The target is an MgtC-like C-terminal domain-containing protein from Gammaproteobacteria, possibly one domain of a longer chain. The binder is a 92-residue minibinder.

Target sequence: MPGAGDEEKRYVLRVTCLREHENAVRQLLLNIAQQQRFTLQGLQSAAADTADHLEICAQLISHKQHQKTLAQIMAQMGVQQNVTSVHWRVGEA

Starting binder: MSEEERERLRRRVARIIERLLEEQLDRRDEEGDAELTLTQGNVDEVFRRLAAGEPVTRDVFNPSAGDPDALPSAEEFDAYVDAAIARRRAAQ

Predicted structure:
């Protein structure tokens, strides 16, 4: 069977931003996930602990080698002025 | 005009952070604890070091001083970006 040992990995990405930047950050996340070939399983916004901020939580599935792609997503998100923080963890199915 | 220079610098900084994060994620994956946060404060420190001509290493992710919830202002971030651009121009 080709691809034996290539297992899908699930990740949770939390991006914190100002409320006024919600749509721009959501769109950025969608574009990067598509470019990096992550499948976006879910995308939710909630109030963050900091006033005027939202936390956008994305559930991502990777079909390929993940370390370089994850670093790219975090770096691309984190350098944007409209992103306050990016949190990353391994999720389970 | 200056927006193009800022975007080019932002992409350079993203590549630096990407490499540092790859090293950080490799370590955490080997330990079975793959969790990492990148804050605007971490990014600001990279810009500050570039503006100052200081080495950029993974210790930019280890801020032990101050409130971990403190967020840099947009003005502070812009100042680091402008200073980094100015330093690149002066390094001729």
């Amino acid at each position: 069977m080709p691809g034996a040992g290539d297992e899908e990995k699930r990740y949770v990405l939390r991006v914190t931003c100002l409320r006024e930047h919600e749509n721009a950050v959501r769109q950025l996340l969608l574009n990067i996930a598509q470019q990096q070939r992550f499948t976006l399983q879910g995308l939710q916004s909630a109030a963050a602990d900091t006033a005027d901020h939202l936390e956008i939580c994305a559930q991502l599935i990777s079909h390929k080698q993940h370390q370089k792609t994850l670093a790219q997503i975090m770096a691309q998100m984190g350098v944007q002025q409209n992103v306050t923080s990016v949190h990353w963890r391994v999720g389970e199915a | 005009m200056s927006e193009e220079e800022r975007e080019r610098l932002r992409r350079r900084v993203a590549r630096i952070i990407e490499r540092l994060l790859e090293e950080q994620l490799d370590r955490r994956d080997e330990e079975g604890d793959a969790e990492l946060t990148l804050t605007q404060g971490n990014v600001d420190e990279v810009f500050r070091r570039l503006a100052a001509g200081e080495p950029v290493t993974r210790d930019v992710f280890n801020p032990s001083a101050g409130d971990p919830d403190a967020l840099p202002s947009a003005e502070e971030f812009d100042a680091y970006v402008d200073a980094a651009i100015a330093r690149r121009r002066a390094a001729q």

The site on the target has two main parts: a helix running from Gln67 to Val79, and a strand from Thr84 to Val90, with a short loop between them. The helix offers small and greasy residues (Leu70, Ala71, Met74, Ala75, Val79) among polar ones such as Gln67, Lys68 and Gln72. The strand carries Trp88 and an exposed backbone edge.

The starting binder meets the target helix with its own first helix, through Ala14, Ile17, Glu18, Leu21, Glu22 and Leu25. Its first strand runs along the target's strand, with backbone hydrogen bonds from Ala34 to Val90, Leu36 to Trp88 and Leu38 to Val86, and another from Gln40 to Thr84 just beyond. Val43, Phe77 and Asp78 cover the area around Gly78, Val79 and Gln81.

Every structure here, and every gain, loss or tie, is a computational estimate, not a measurement. Whether any of these designs really binds is unknown. Each one was compared with the best design so far, called the reference, which at first is the starting binder.

## Design 1: E18S/L25M

Let's talk about E18S/L25M. It was predicted to help binding to the target, so it became the new reference. Both positions are on the binder's first helix. Glu18 had packed against the target's Ala71 and Gln72; Ser18 kept Gln72 and added a hydrogen bond to its backbone. Leu25 had touched Ala71 and Trp88, and Met25 reached Gln67 and Leu70 as well. Methionine's longer side chain probably explains that wider reach, though the two mutations can't be scored separately.

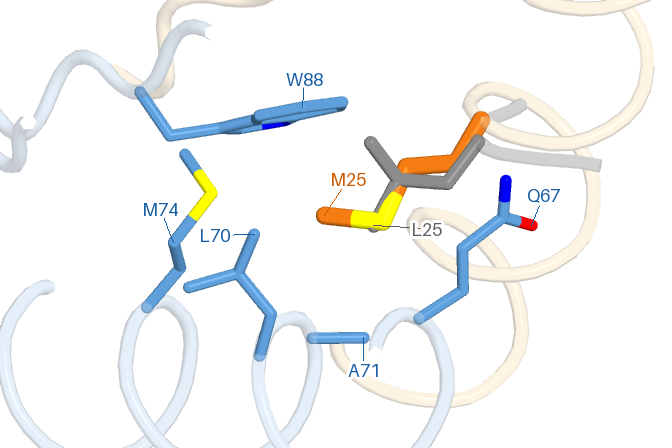
L25M on the binder, with the old side chain in gray, the new one in orange, and the target's Gln67, Leu70, Ala71, Met74 and Trp88 in blue. The close-ups each come from a single predicted structure, whose polar contacts are dashed; the discussion ignores those that don't recur across predictions.

## Design 2: D29A/A34H/Q40R

Binder with D29A/A34H/Q40R: a stronger predicted hit than the reference, and it took over that role. Asp29, near the end of the first helix, had only a marginal contact with the target's Gln67, and Ala29 had none that lasted. His34 kept Ala34's backbone hydrogen bond and packing with Val90. Arg40 changed most: it kept the backbone pairing with Thr84, while its side chain added hydrogen bonds to the backbone of Gly78, Gln80 and Val83. The contacts don't show which of the three mutations mattered.

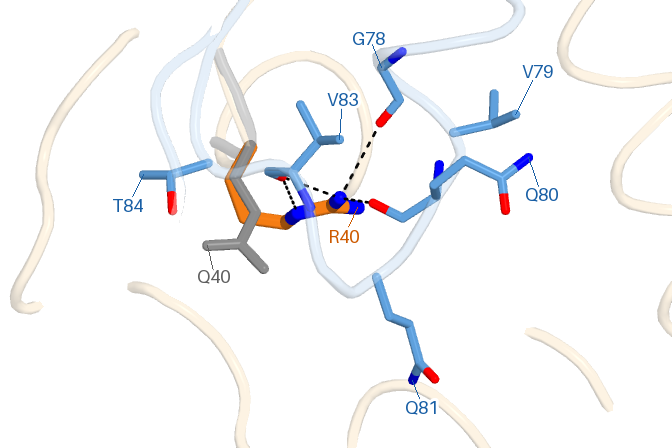
Q40R on the binder, shown with the target's Gly78, Val79, Gln80, Gln81, Val83 and Thr84.

## Design 3: L38A

What L38A produced, where the target is concerned, was weaker predicted binding, so the reference stayed. Leu38 sits on the binder's strand, where it packed on the target's Met74 and shared a backbone hydrogen bond with Val86. Ala38 kept the hydrogen bond but lost Met74. The likely reason is size: alanine is too small to fill leucine's place. A new contact between the binder's Thr39 and Ser85 didn't make up for it.

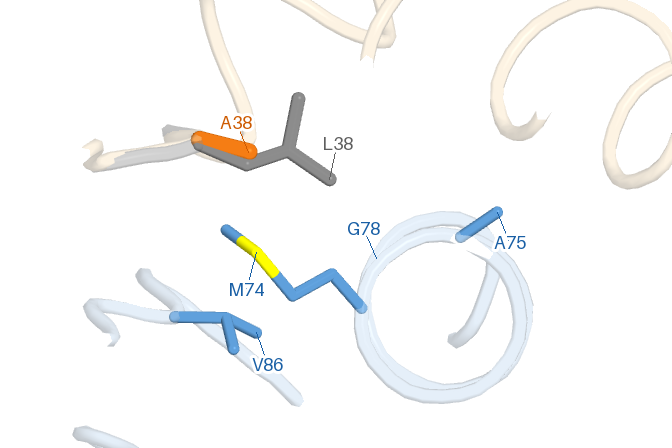
L38A on the binder's strand, shown with the target's Met74, Ala75, Gly78 and Val86.

## Design 4: M25P/H34V

With M25P/H34V, the overall complex seemed far more loosely bound in the prediction, and the reference was kept. Met25 had packed on the target's Gln67, Leu70, Ala71 and Trp88; Pro25 was left with a glancing contact to Gln67. Val34 held on to everything His34 had at Val90. Nearby, Leu21 lost Ala75 and Asp26 lost its hydrogen bond to Gln67. The contacts point to position 25, where proline's smaller side chain probably covers less, but the pair was tested together.

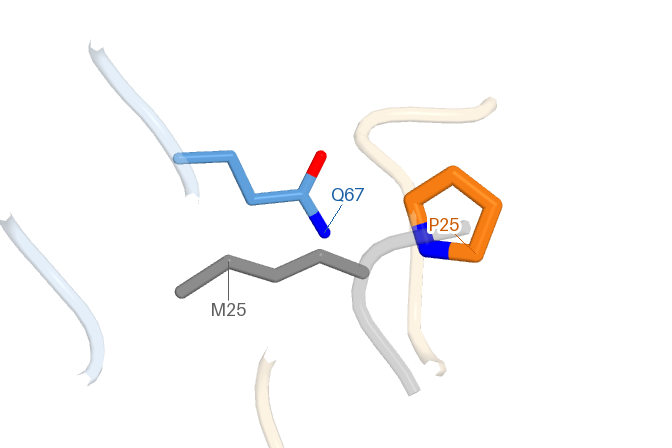
M25P, with the old binder laid onto the new pose, beside the target's Gln67.

## Design 5: R10P/L36Y/L38F

Binding by the R10P/L36Y/L38F variant was predicted to trail that of the reference, which stayed in place. The listed contacts looked healthy. Pro10 still packed on the target's Val79, Tyr36 kept Trp88, and Phe38 gained Gly78 and Val86 while holding Met74. The one recorded loss was the hydrogen bond from the binder's Glu35 to His87. That may have contributed, but the contacts don't really explain the drop.

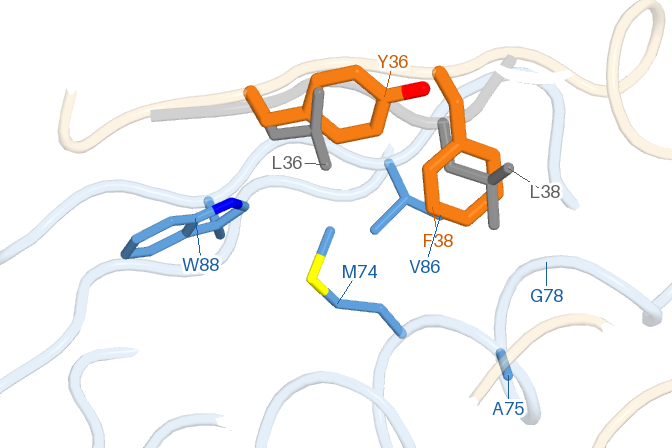
L36Y and L38F on the binder's strand, shown with the target's Met74, Ala75, Gly78, Val86 and Trp88.

## Design 6: R40S

Mutant R40S; predicted binding to the target was preserved, and the reference didn't change. Arg40's side chain had made hydrogen bonds to the backbone of Gly78, Gln80 and Val83, and it packed on Gln81. Ser40 lost all of that, yet kept the backbone hydrogen bond and packing with Thr84. The inference is that the arginine's extra contacts add little to the predicted strength.

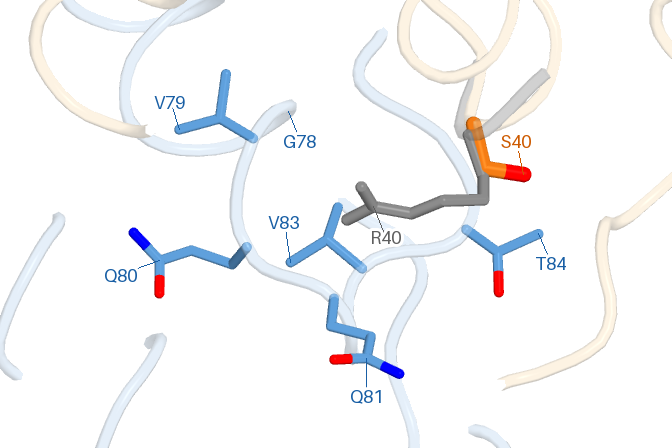
R40S on the binder, shown with the target's Gly78, Val79, Gln80, Gln81, Val83 and Thr84.

## Design 7: E22V/R40K

Let's talk about E22V/R40K. It wasn't predicted to change binding to the target, and the reference stayed. Glu22, on the first helix, had packed on the target's Gln67 and Lys68, with a hydrogen bond from its backbone to Gln67. Val22 kept only Lys68. Lys40 reached the backbone of Gln81 and kept the pairing with Thr84. Valine gives up a negative charge beside a positive lysine, so that charge pairing probably counts for little here, unless the lysine offset its loss.

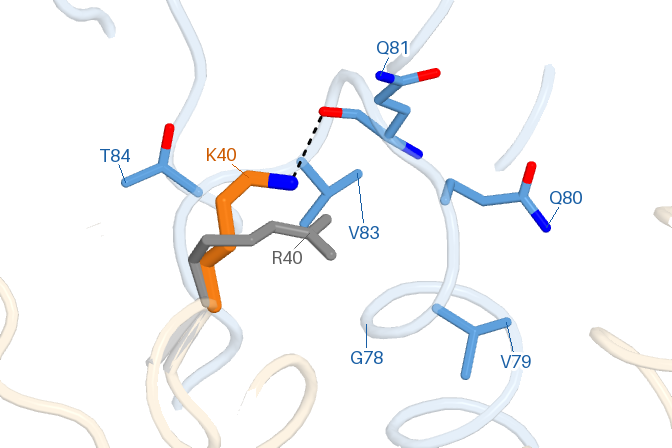
R40K on the binder, shown with the target's Gly78, Val79, Gln80, Gln81, Val83 and Thr84.

## Design 8: V43E/F77A

Binder with V43E/F77A: a far weaker predicted hit than the reference, which was kept. Val43 had packed on the target's Gly78 and Val79, and Phe77 on Gln81. For the variant, the prediction couldn't place either new side chain reliably, so there are no new contacts to compare. Putting a charged glutamate where valine had met Val79 is a plausible cause, but the loss of phenylalanine's bulk can't be ruled out.

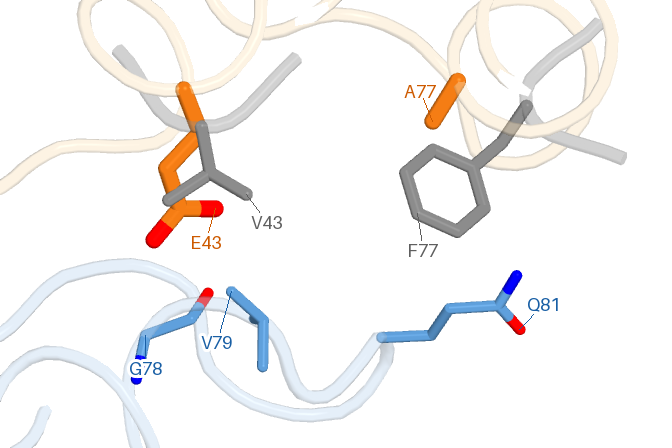
V43E and F77A on the binder, shown with the target's Gly78, Val79 and Gln81.

## Design 9: D44F/A74N

What D44F/A74N produced, where the target is concerned, was tighter predicted binding, and it became the new reference. Position 44 had no steady contact with the target before or after. On the binder's third helix, Ala74 had only brushed Gln81, while Asn74 packed against it; Phe77 let go of the same residue. Asparagine is larger and polar, which may suit Gln81, but Phe44 could have helped in ways the contacts don't show.

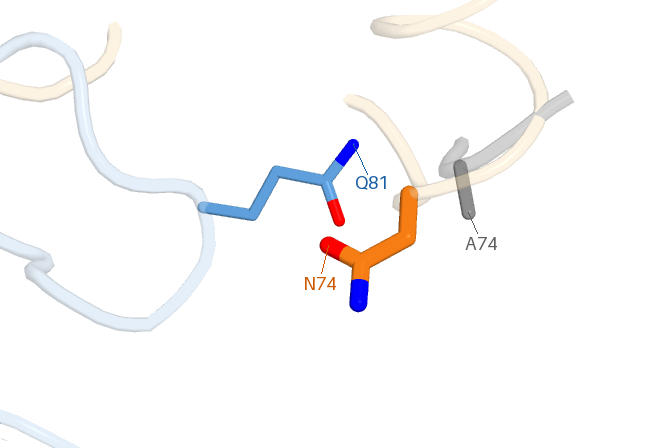
A74N on the binder's third helix, shown with the target's Gln81.

## Design 10: M25N/L36Y

With M25N/L36Y, the overall complex seemed far more loosely bound in the prediction, and the reference stayed. Met25 had packed on the target's Gln67, Ala71 and Trp88, and Asn25 kept only Trp88. Tyr36 held its place at Trp88 and added Met74. Around position 25, Glu22 and Asp26 both lost hydrogen bonds to Gln67. Asparagine is shorter and more polar than methionine, a likely handicap here, though tyrosine's share is unknown.

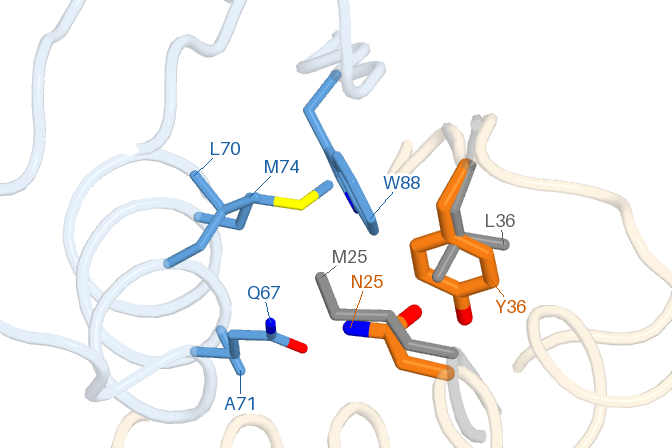
M25N and L36Y on the binder, shown with the target's Gln67, Leu70, Ala71, Met74 and Trp88.

## Design 11: R10G/L36Q/L38R

Binding by the R10G/L36Q/L38R variant was predicted to trail far behind that of the reference, which was kept. Arg10 had packed on the target's Val79, Leu36 on Trp88 and Leu38 on Met74. None of the three replacements could be placed with confidence, so the new contacts are unknown. Swapping two greasy leucines for a polar and a charged residue probably suits Trp88 and Met74 poorly, but the three mutations can't be separated.

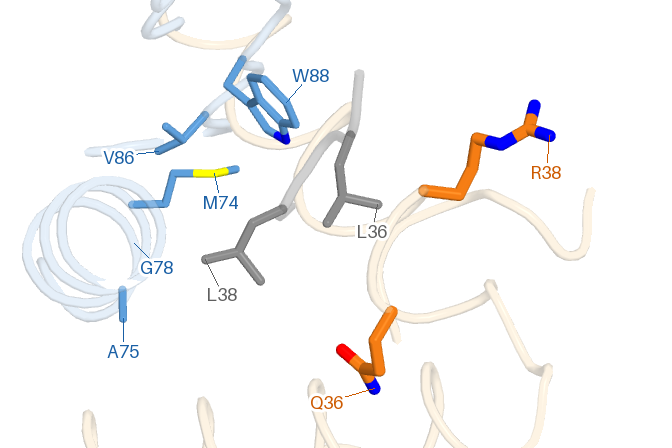
L36Q and L38R, with the variant laid onto the earlier design's pose, near the target's Met74, Ala75, Gly78, Val86 and Trp88.

## Design 12: S18E/R58V/N74A

Mutant S18E/R58V/N74A; predicted binding to the target diminished, and the reference stayed. Glu18 packed on Ala71 and Gln72 and made a hydrogen bond to Gln72, in place of Ser18's bond to that residue's backbone. Position 58, in a loop, had no steady contact either way. Ala74 lost Asn74's packing on Gln81, although Phe77 regained it. Alanine's smaller size may explain the loss at 74, but not necessarily the whole result.

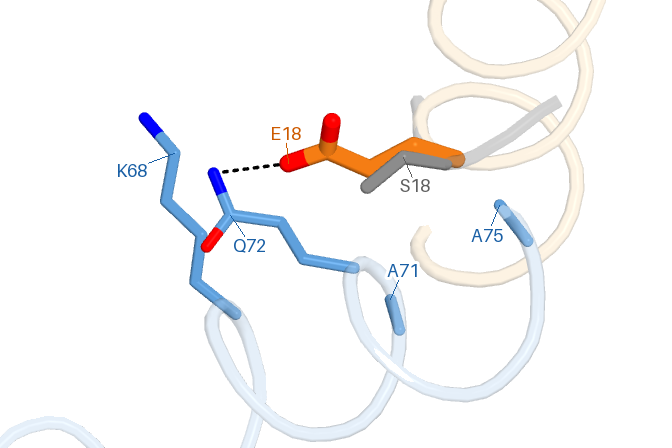
S18E on the binder's first helix, shown with the target's Lys68, Ala71, Gln72 and Ala75.

## Design 13: F77M

Let's talk about F77M. It was predicted to help binding to the target, and it became the new reference. Neither Phe77 nor Met77 had a steady contact with the target in this pair of models. Elsewhere, Arg10 gained Gln81 and Ala14 gained Gln76, while Arg40 lost Gln81 and Val43 lost Gly78. The mutation was tested alone, so the gain belongs to it, but these mixed shifts don't explain why.

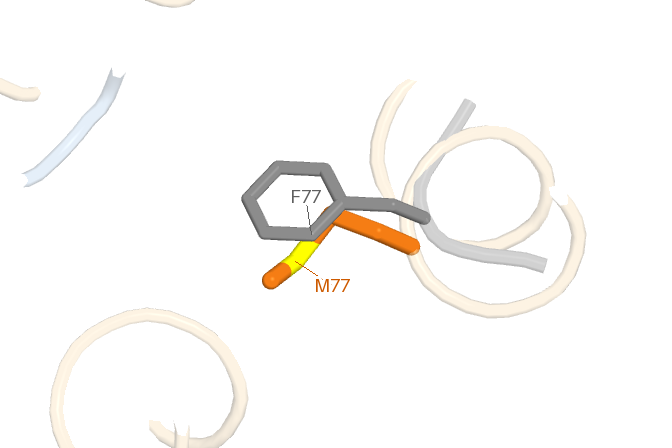
F77M on the binder's third helix, with no target residue close enough to be drawn.

## Design 14: D78P

Binder with D78P: a weaker predicted hit than the reference, which stayed. Asp78 had made a hydrogen bond to the target's Gln81. Pro78 made only a passing contact there, and Met77 packing on the same glutamine didn't compensate. The likely reason is polarity, since proline's side chain can't form a hydrogen bond.

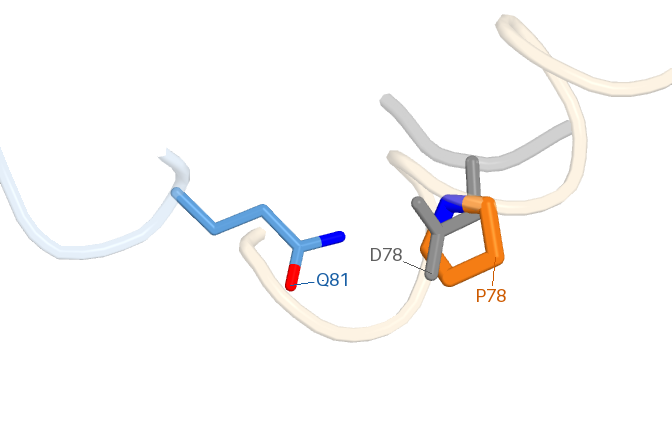
D78P on the binder's third helix, shown with the target's Gln81.

## Design 15: R10H/L36I

What R10H/L36I produced, where the target is concerned, was far weaker predicted binding, so the reference was kept. Arg10 had packed on Val79 and Gln81, and the shorter His10 kept only Val79. Ile36 held the backbone hydrogen bond and packing with Trp88 and even added Met74. On the first helix, Ala14 lost Gln76 and Leu21 lost Ala75. These changes look too modest to account for so large a drop.

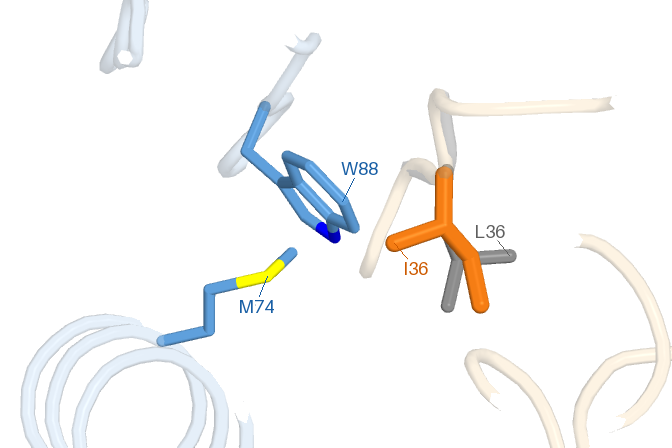
L36I on the binder's strand, shown with the target's Met74 and Trp88.

## Design 16: V13W/M25V

With V13W/M25V, the overall complex seemed more loosely bound in the prediction, and the reference stayed. Val13 had barely met the target's Val79, and Trp13 found no steady contact at all. Val25 kept Gln67 and Trp88 but lost Leu70 and Ala71, probably because valine is shorter than methionine. Asp26 also lost its hydrogen bond to Gln67. Tryptophan's part in the result can't be isolated.

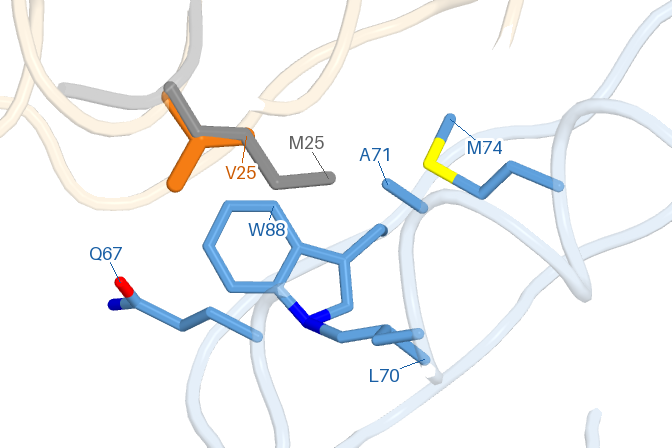
M25V on the binder's first helix, shown with the target's Gln67, Leu70, Ala71, Met74 and Trp88.

## The best design

The design that introduced F77M was the overall best, with far stronger predicted binding than the starting binder. It carries E18S, L25M, D29A, A34H, Q40R, D44F, A74N and F77M.

Final binder: MSEEERERLRRRVARIISRLLEEQMDRRAEEGDHELTLTRGNVFEVFRRLAAGEPVTRDVFNPSAGDPDALPSNEEMDAYVDAAIARRRAAQ

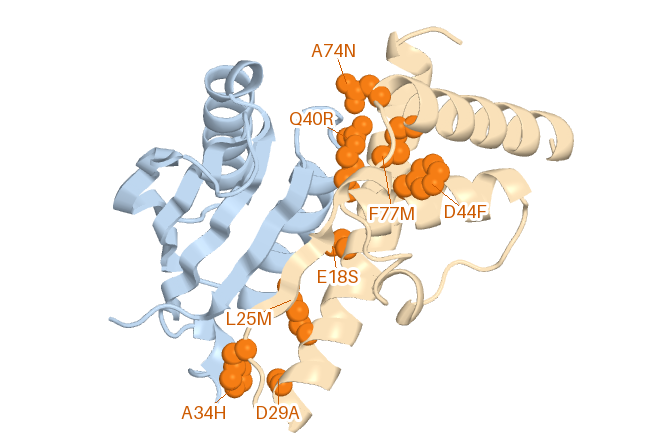
The whole final complex, with the target in pale blue, the binder in pale orange, and side chains that differ from the start as orange spheres.

## What this target wants from a binder

The predictions favor a long, greasy side chain at binder position 25, over Gln67, Leu70, Ala71 and Trp88. Methionine was the best choice seen; proline, asparagine and valine all came out weaker, though always alongside another mutation.

On the strand, they favor leucine at 38, against Met74. Alanine alone weakened binding, and phenylalanine and arginine did no better in company. Leucine at 36, by Trp88, is also the safer choice: tyrosine, glutamine and isoleucine all appeared in weaker designs, never alone. The backbone pairing with the target's strand held in every variant that could be read, so it seems necessary but not sufficient.

Around Gln81, an aspartate at 78 that can hydrogen-bond is favored, and asparagine at 74 looks useful, with less certainty. Methionine beat phenylalanine at 77 for reasons the contacts don't reveal. Valine at 43 and arginine at 10, both near Val79, are best left alone, though their replacements were only tested in combination. Position 40 is forgiving: arginine, serine and, alongside E22V, lysine came out about even.

What to avoid is shortening the side chain at 25 or 38, or placing charge against the greasy patch around Met74 and Val79. Nor should a longer list of contacts be trusted by itself, since several variants gained contacts and were still predicted to bind less well.